An arginine on one helix of the target, a bacterial Rrf2 family transcriptional regulator, sat at the centre of this site, flanked by aromatic and acidic side chains from an antibody Fv. All structures and outcomes here are model predictions, untested by experiment.

The target sequence was: MLRISDAASIGMHAMIYMAAWPGRLLATAEVAEALHVSEAHLSKVLQRLHRVGLVEAVRGPKGGFRLTVAPEECTLLRVFESIEGPLVESTCLLGLPKCDASDCCFGGVLAQVNRIVHEHLASTRLSDVSRIFGRVTGEKR

The starting Fv was: VH: EVQLVESGGGLVKPGGSLRLSCAASGYTFGSQLFHWVRQAPGKGLEWIGYINTESGKTHYNEKFKTRFTISVDKAKNSAYLQMNSLRAEDTAVYYCTRFFYTPDAHFYWGQGTLVTVSS VL: DIQMTQSPSSLSASVGDRVTITCRASEDIDDELAWYQQKPGKVPKLLIYDADELETGVPSRFSGTGSGTDYTLTISSLQPEDVATYFCQQLGSNTYTFGQGTKLEIK

Modelled complex:
């Protein structure tokens, strides 16, 4: 089964949030407040995104992070794999190395779930979901 | 299965120019940056700079900024290091590197290409 | 550019010794520091990232500590295979500078 770490979840949501304001430099505190996560945790995730080139950092008191990608050209799969590495399909819920998928007690359902998730992430752009996220944040004001 | 292969090294006279290439293959999806690093024989590592393959934006170690230029061919998934006005102290092995987050490793290095600047 | 000052430049120790190597950054790098091991003729191998996170497959005798501008790599019990040159690298800015290196030898 696909597992999504806290880092991947926070990173994907941060990228989606930032995609609502492309080109804008966003302070870590602003993003942390919007996502309801600690600044320390978000800062570590943003540094991971910076190291792979999905965001750029600006140092100093008016600093922050901004996207380096056009939201319409970046898929959720790109973001996920930039944080977690390649999406690995598992045929065994227990992760056993010798599990024979043809005799799996789940009847191949894990492979189907993994394919569905992969296809969704690969076909969904940041721009496809940032408008929904931006609408939610706009409603808060 | 990340692979980085540098090429284009060789012997060049002082004042000359040389263009190095870094070809990436295998899994390349999880990073937009190519870094160049060098190591003179018996010496330490020097970070030269990087390029973002999507934005084309570069950052350089100030030491190299005026003589070295990094570029990218996104279609070939390749980065280049153009070196001008070469000097004897530029003799080194030149590596390209990339940061990927995979389950077992974070930083990938090519095997390097040797540049020798000598009369 | 952020300057990284690594010390000592060389070090000789006996098997079983506790070894420490330090790096000082010219600015606060907020734990964005990596440690590398390089054996002769090989490319550098990552040991520690984020100042204290051990890379997969690296023996637990290696550890990293520090914060702000001052960082330390420790080998708790030196082994013969640890003969190498060790480098720190700061990752805390848009430049990614290395320390000068520490050559570690066995007495």
């Amino acid at each position: 089964m696909l597992r999504i770490s806290d880092a991947a979840s926070i990173g994907m949501h941060a990228m989606i949030y930032m995609a609502a304001w492309p080109g804008r430099l966003l302070a870590t505190a602003e993003v942390a407040e919007a996502l309801h996560v600690s600044e320390a945790h978000l800062s570590k995730v943003l540094q991971r995104l910076h190291r792979v080139g999905l965001v750029e950092a600006v140092r100093g008191p008016k600093g922050g992070f901004r996207l380096t990608v056009a939201p319409e050209e970046c898929t959720l799969l790109r973001v996920f794999e930039s944080i977690e590495g390649p999406l690995v399909e598992s045929t065994c819920l227990l992760g056993l190395p010798k599990c024979d998928a043809s005799d799996c007690c789940f009847g191949g359902v894990l492979a189907q779930v993994n394919r569905i998730v992969h296809e969704h992430l690969a076909s969904t752009r940041l721009s496809d979901v940032s408008r929904i996220f931006g609408r939610v944040t706009g409603e808060k004001r | 299965e990340v692979q980085l292969v540098e090429s284009g090294g060789g012997l060049v006279k002082p004042g000359g120019s040389l263009r190095l290439s870094c070809a990436a293959s295998g899994y390349t999806f999880g990073s937009q940056l190519f870094h160049w690093v060098r190591q003179a024989p018996g010496k330490g590592l020097e970070w030269i700079g990087y390029i973002n393959t999507e934005s084309g934006k570069t950052h350089y170690n100030e030491k190299f900024k005026t003589r070295f230029t990094i570029s990218v061919d996104k279609a070939k998934n390749s980065a280049y290091l153009q070196m001008n006005s070469l000097r004897a102290e530029d003799t080194a092995v030149y590596y390209c590197t990339r940061f990927f987050y995979t389950p077992d490793a974070h930083f990938y290095w090519g095997q390097g290409t040797l540049v020798t600047v000598s009369s | 550019d952020i300057q990284m000052t690594q010390s000592p430049s060389s070090l000789s120790a006996s098997v079983g010794d506790r070894v420490t190597i330090t790096c000082r950054a010219s600015e606060d790098i907020d734990d964005e520091l990596a440690w590398y091991q390089q054996k002769p003729g090989k490319v550098p191998k990552l040991l520690i990232y984020d100042a204290d996170e051990l890379e997969t497959g690296v023996p637990s005798r290696f550890s990293g500590t520090g914060s702000g501008t001052d960082y330390t790599l420790t080998i708790s019990s030196l082994q013969p295979e640890d003969v190498a040159t060790y480098f720190c690298q700061q990752l805390g800015s848009n430049t990614y500078t290395f320390g000068q290196g520490t050559k570690l030898e066995i007495k």

Numbering runs sequentially along each chain. Antibody residues are marked HC (heavy chain) or LC (light chain), and unmarked ones, like that arginine, R51, are the target's. Each step was built on and compared with the best design so far, the reference.

Step 1 changed HC Y to F at position 27, L to I at 33 and Y to Q at 101, plus LC N to L at 94. HC Y27 had hydrogen-bonded to E81, HC L33 had rested on G53, HC Y101 had covered R48 and V52 while bonding to R51, and LC N94 had bonded to H50 and the A57 backbone. The set was a large predicted loss for binding. No reliable pose emerged, perhaps because polar anchors and an aromatic ring went together.

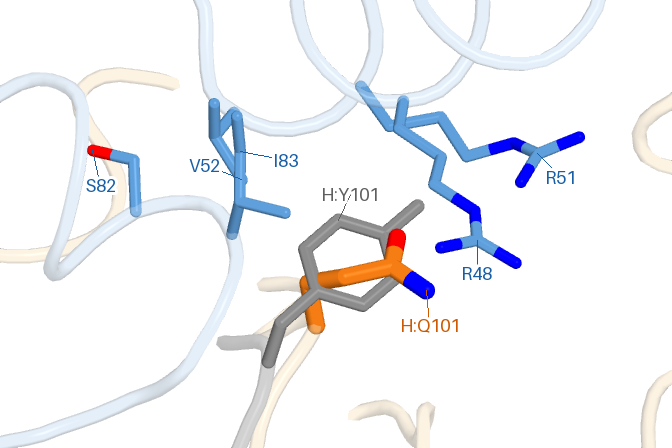
HC Y to Q at 101 near R48, R51 and V52, with the old side chain gray, the new one orange and target residues blue. In every panel, a dashed line is a polar contact in that particular model; the text counts only contacts that most of the models share.

Step 2 changed HC F to L at 29 and LC L to R at 91. The phenylalanine had lain against L77, R78 and E81, and the leucine had grazed Q47 and R51. The variant's predicted grip was far looser, and its placement uncertain. An arginine so near R51 may have been repelled.

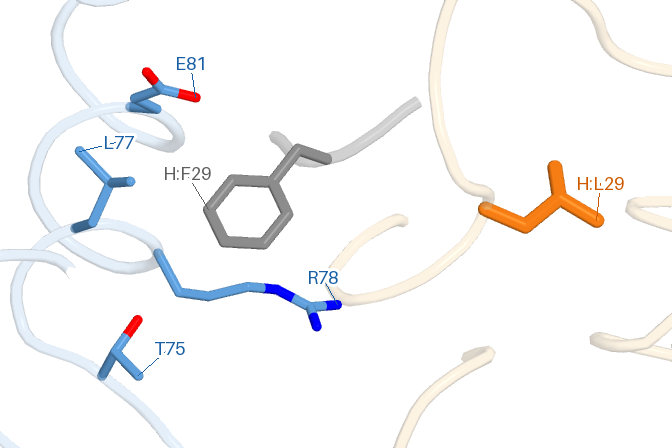
HC F to L at 29, overlaid on the earlier pose beside L77, R78 and E81.

Step 3 changed HC L to N at 33 and F to Q at 99, with LC D to Q at 50 and S to D at 93. These had respectively touched G53, leaned on R51, formed a salt bridge with R51, and brushed H50 and R59. Once the edits were made, the modelled interaction was badly undermined, leaving no dependable pose. R51 had plausibly lost both nonpolar cover and a countercharge.

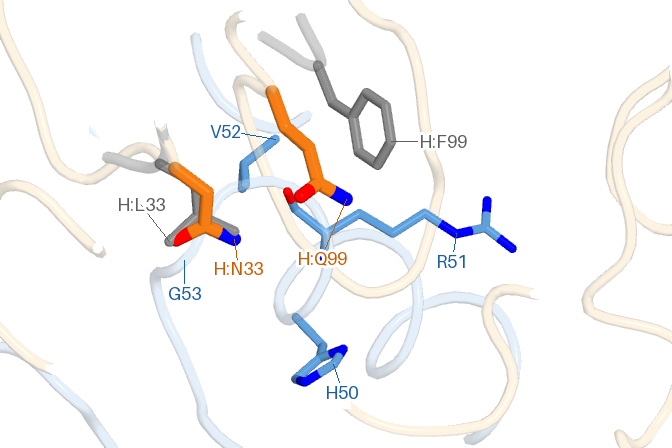
HC L to N at 33 and F to Q at 99, overlaid on the earlier pose near R51 and G53.

Step 4 changed HC L to F at 33, over G53, with LC E to H at 27, E to D at 32 and L to I at 91. LC E27 had paired with R59, LC E32 with R51, and LC L91 had skimmed Q47 and R51. This was a heavy computed loss, without a trustworthy complex. Aspartate keeps the charge but has less reach, and the phenylalanine may have crowded G53.

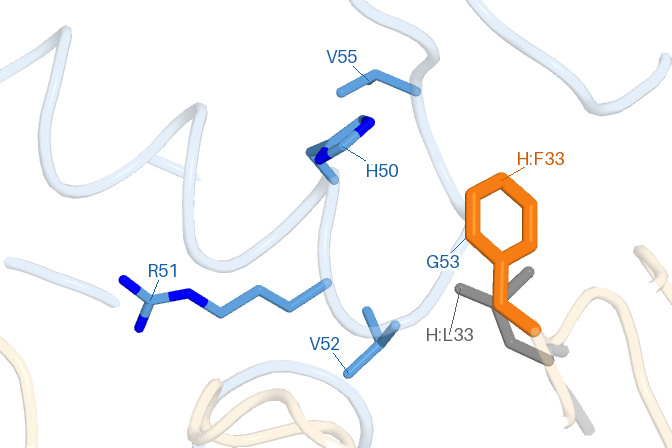
HC L to F at 33, overlaid on the earlier pose near R51, V52 and G53.

Step 5 changed HC Y to L at 27 and F to Y at 99, with LC E to L at 32 and G to S at 92. The old HC residues had met E81, P86 and R51; LC E32 had paired with R51, and the LC G92 backbone had bonded to R59. The predicted hold was much weaker, and the pose unresolved. Leucine cannot form a salt bridge, which was one possible cause.

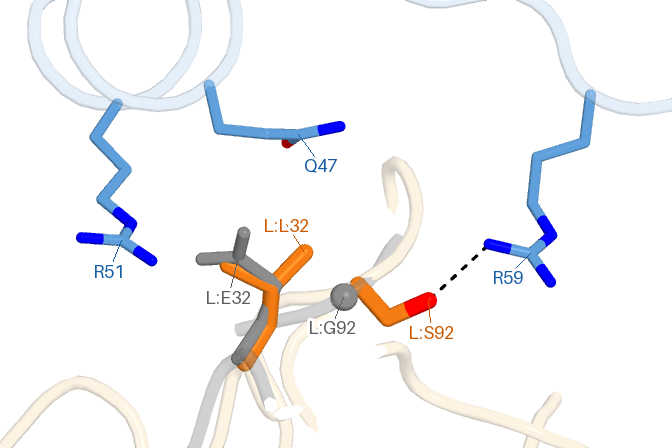
LC E to L at 32 and G to S at 92, with Q47, R51 and R59.

Step 6 changed HC F to L at 29, S to D at 31 and F to V at 99, plus LC E to D at 32. HC F29 had covered L77, R78 and E81, HC S31 had grazed V52 and R78, and the others had flanked R51. With these edits, the computed interaction was severely undermined. No convincing pose remained; shortening the side chains around R51 may have left it poorly held.

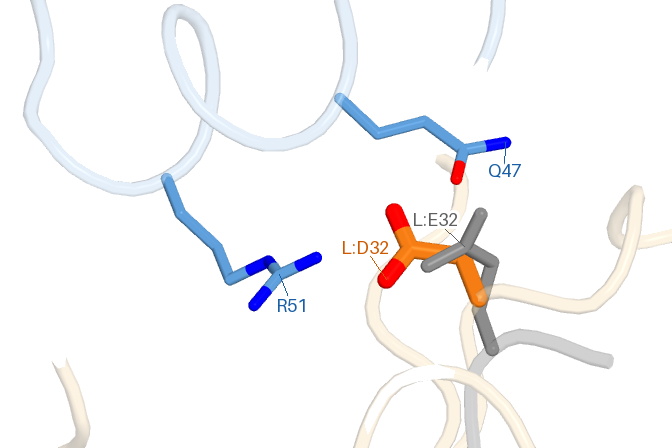
LC E to D at 32, with Q47 and R51.

Step 7 changed HC F to K at 29 and S to T at 31, replacing the ring against L77, R78 and E81 and the serine beside V52. The pair was a predicted gain for binding and became the reference. HC K29 only brushed E81, but HC T31 settled against V52, HC E54 against R78, and HC Y101 reached I83. Threonine's extra methyl may have suited the valine, though neither edit was tried alone. The ring was evidently dispensable.

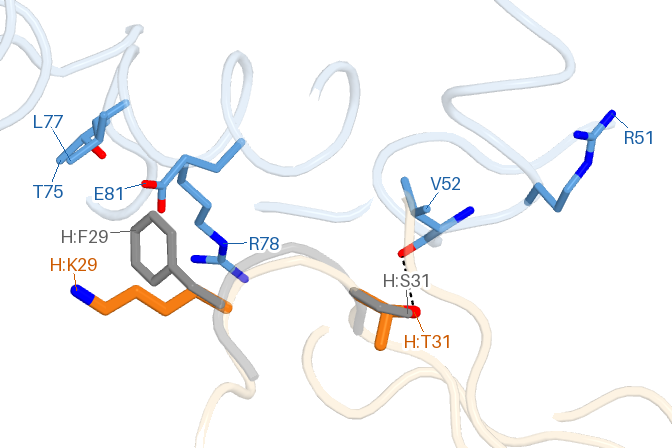
HC F to K at 29 and S to T at 31, with V52, L77, R78 and E81.

Step 8 changed HC F to Q at 99 and Y to N at 101, with LC L to Q at 91 and N to Y at 94. The first three had all contacted R51, HC Y101 also covering R48, V52 and I83, while LC N94 had bonded to H50 and A57. The modelled grip was far looser, with no credible pose. Small amides probably could not replace the nonpolar surface around the arginine.

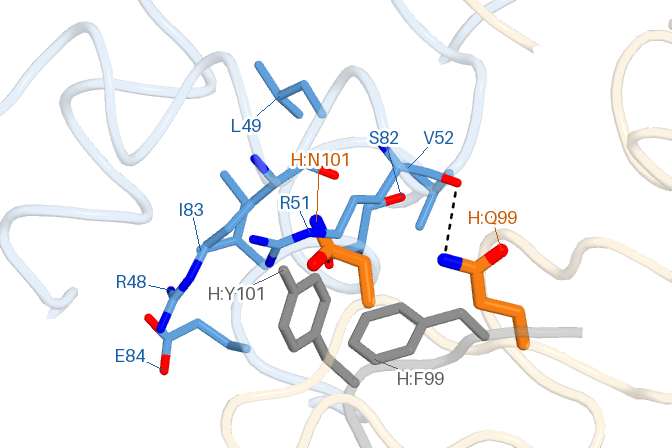
HC Y to N at 101 and F to Q at 99, with R48, R51, V52 and I83.

Step 9 changed HC T to L at 31, against V52, and LC N to S at 94, the partner of H50 and the A57 backbone. Once both were made, the predicted interaction was greatly weakened, and the Fv could not be placed reliably. Serine may have been too short to bridge those partners, or leucine too bulky beside V52.

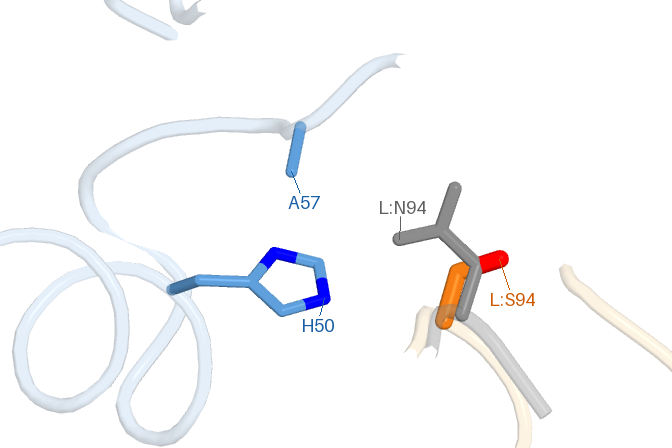
LC N to S at 94, with H50 and A57.

Step 10 changed HC Y to L at 27, which had rested on P86, and HC G to D at 30, which had skirted V52, E81 and S82. This was a large expected loss for binding. Neither new residue held a steady contact, HC Y101 left V52, and HC K57 came near the like-charged R66. Lost cover on the proline, or an acid near E81, may have shifted the Fv.

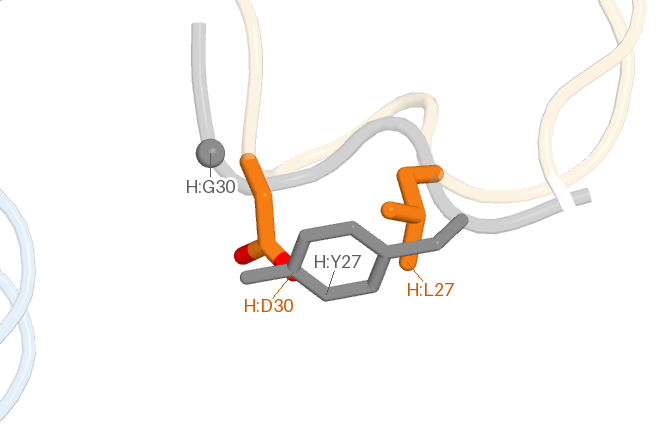
HC G to D at 30 and Y to L at 27, with the old binder overlaid on the new pose and no target residue close enough to draw.

Step 11 changed HC Y to N at 27, T to Y at 31 and K to H at 57, plus LC E to S at 27. The old residues had respectively touched P86 and V52 and formed salt bridges with E56 and R59. The computed hold was much looser, and no firm pose was found. Losing charge pairs while adding bulk near V52 was a plausible cause.

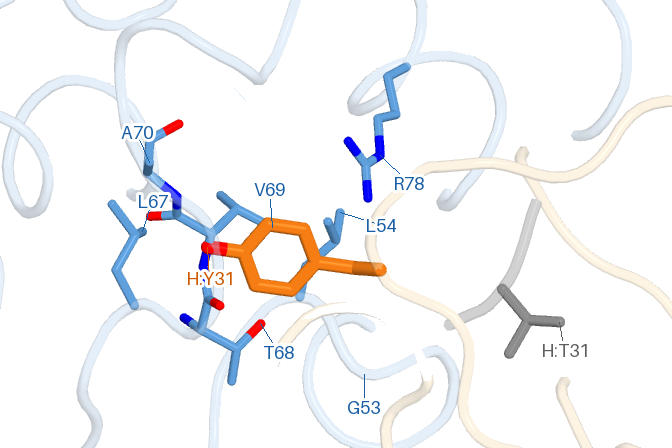
HC T to Y at 31, overlaid on the earlier pose near G53, L54, T68 and R78.

Step 12 changed only HC Q to L at 32. The glutamine had lain on G53, its backbone bonded to that of V52. With this edit the predicted interaction was strengthened, giving a new reference. Leucine kept those contacts and added L54 and R78, while HC N52 gained a bond to T68. A nonpolar side chain probably fitted this partly greasy patch better.

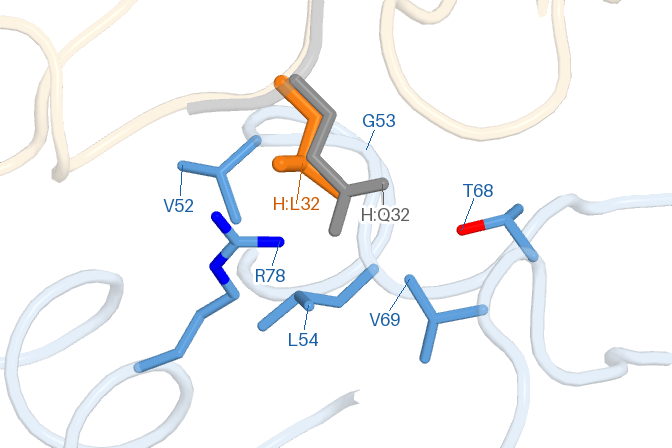
HC Q to L at 32, with V52, G53, L54 and R78.

Step 13 changed HC E to Y at 54 and T to N at 102. The glutamate had touched V69 and paired with R78 but sat near the like-charged E73; the threonine had bonded to the E84 and G85 backbone. The pair was predicted to be about binding-neutral, so the reference stayed. HC Y54 spread over T68, V69 and E73, bonding to E73 and the A70 backbone, while HC N102 lost the bond to G85. Gains and losses may have cancelled.

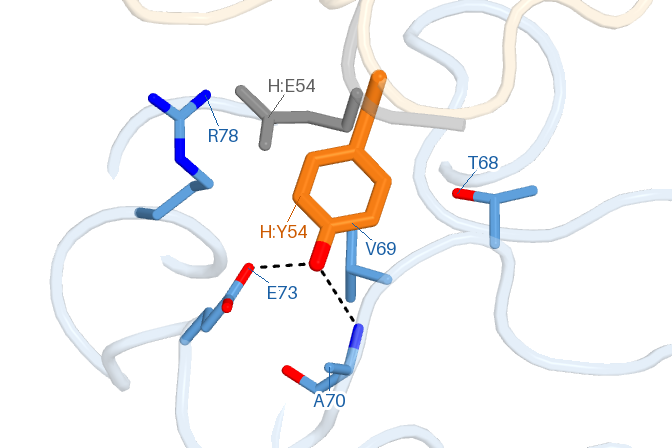
HC E to Y at 54, with T68, V69, A70, E73 and R78.

Step 14 changed HC Y to I at 27, on P86, and LC D to L at 30, which had grazed S43 and K44. The variant's modelled grip was looser. HC I27 made no lasting contact, LC L30 remained peripheral, and HC E54 lost its salt bridge to R78. Isoleucine apparently could not substitute for the ring over P86.

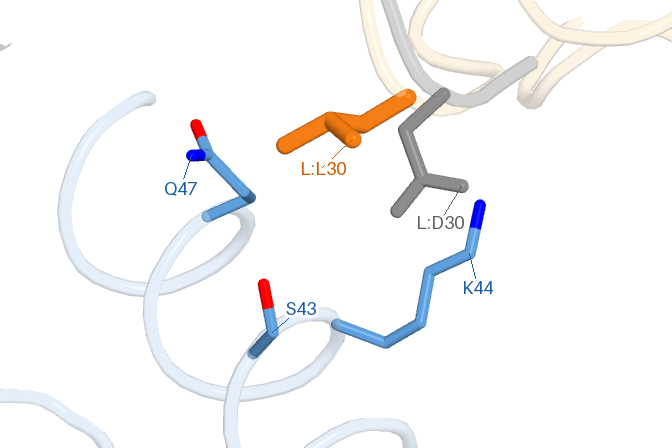
LC D to L at 30, with S43, K44 and Q47.

Step 15 changed HC Y to N at 27 and L to S at 32, residues that had covered P86 and the patch of G53, L54 and R78. Once these were made, the computed interaction was undermined. HC N27 scarcely reached P86, and HC S32 bonded to R78 but left L54. The new hydrogen bond seemingly did not repay the lost packing.

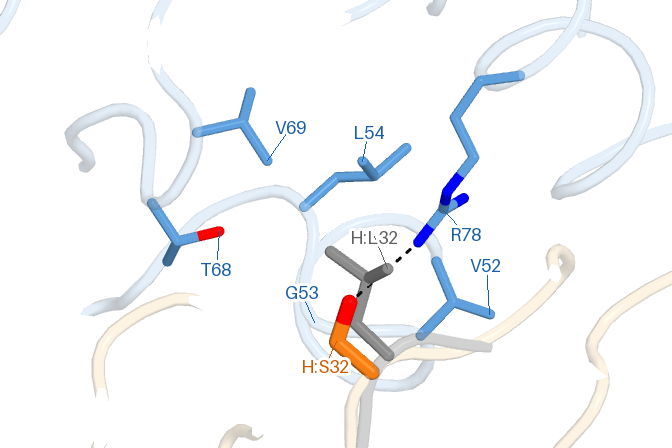
HC L to S at 32, with V52, G53, L54 and R78.

Step 16 changed HC E to Y at 54, F to L at 99 and A to M at 105, plus LC D to N at 30. HC E54 had sat between E73 and R78, HC F99 on R51, HC A105 clear of the target, and LC D30 lightly against S43 and K44. The set was a predicted gain for binding and became the reference. HC Y54 repeated its earlier contacts, HC L99 still leaned on R51, HC M105 brushed it, and HC Y101 bonded to R51 and the G85 backbone, although HC L32 left L54 and R78. Replacing the repulsion from E73 with a hydrogen bond may have helped, but no edit was isolated.

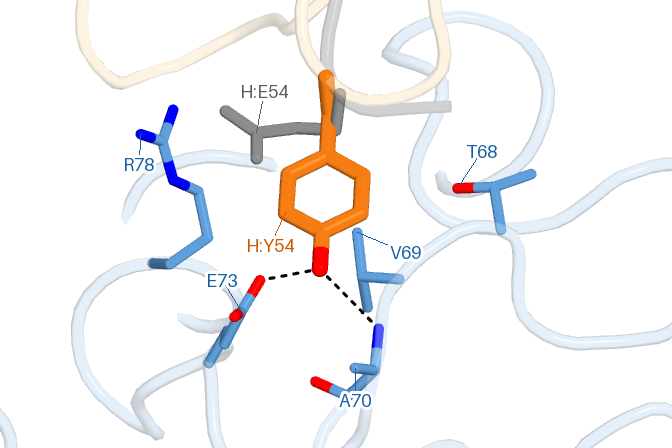
HC E to Y at 54, with T68, V69, A70, E73 and R78.

Step 17 changed only HC T to N at 102, which by then lightly touched E84, G85 and P86. The predicted grip was looser, and the reference stood. HC N102 merely grazed I83. Such faint contacts explained little, but the result suggested that this edit had also been a drag in step 13.

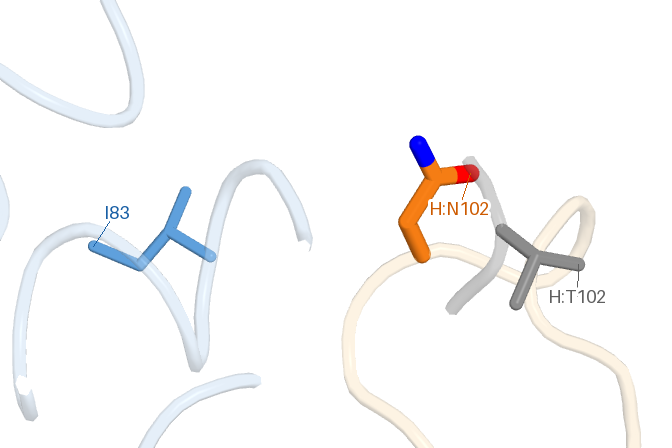
HC T to N at 102 near I83, with the old binder overlaid on the new pose.

The best design came from step 16 and was predicted to bind far better than the start, with a confidently modelled interface. It carried HC K29, T31, L32, Y54, L99 and M105, and LC N30.

Its sequence was: VH: EVQLVESGGGLVKPGGSLRLSCAASGYTKGTLLFHWVRQAPGKGLEWIGYINTYSGKTHYNEKFKTRFTISVDKAKNSAYLQMNSLRAEDTAVYYCTRLFYTPDMHFYWGQGTLVTVSS VL: DIQMTQSPSSLSASVGDRVTITCRASEDINDELAWYQQKPGKVPKLLIYDADELETGVPSRFSGTGSGTDYTLTISSLQPEDVATYFCQQLGSNTYTFGQGTKLEIK

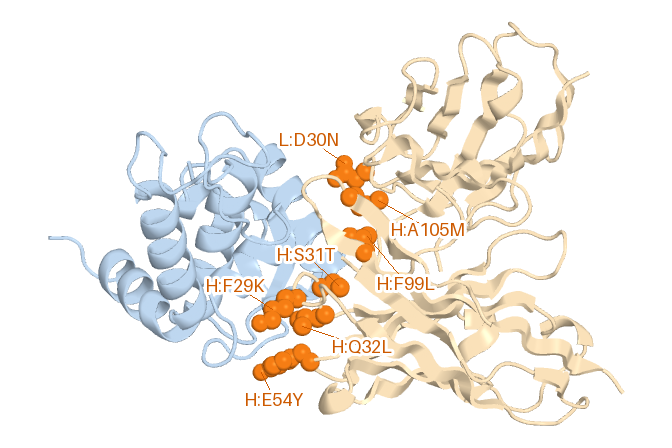
The final complex, target pale blue and binder pale orange, with side chains that differ from the start as orange spheres.

The predictions favored surrounding R51 with acids at LC 32 and 50 and nonpolar surface from HC Y101, LC L91 and HC 99, where leucine or phenylalanine served. Along V52 and G53 they favored modest, largely nonpolar side chains: threonine at HC 31 and leucines at HC 32 and 33. The edges suited tyrosine at HC 27 over P86, tyrosine at HC 54 beside E73, lysine at HC 57 opposite E56, and asparagine at LC 94 bridging H50 and A57. Variants that stripped charge or cover from R51, or replaced HC Y27 or LC N94, all fared worse, though always with other edits present. The most direct evidence was for leucine over glutamine at HC 32, and for avoiding asparagine in place of threonine at HC 102.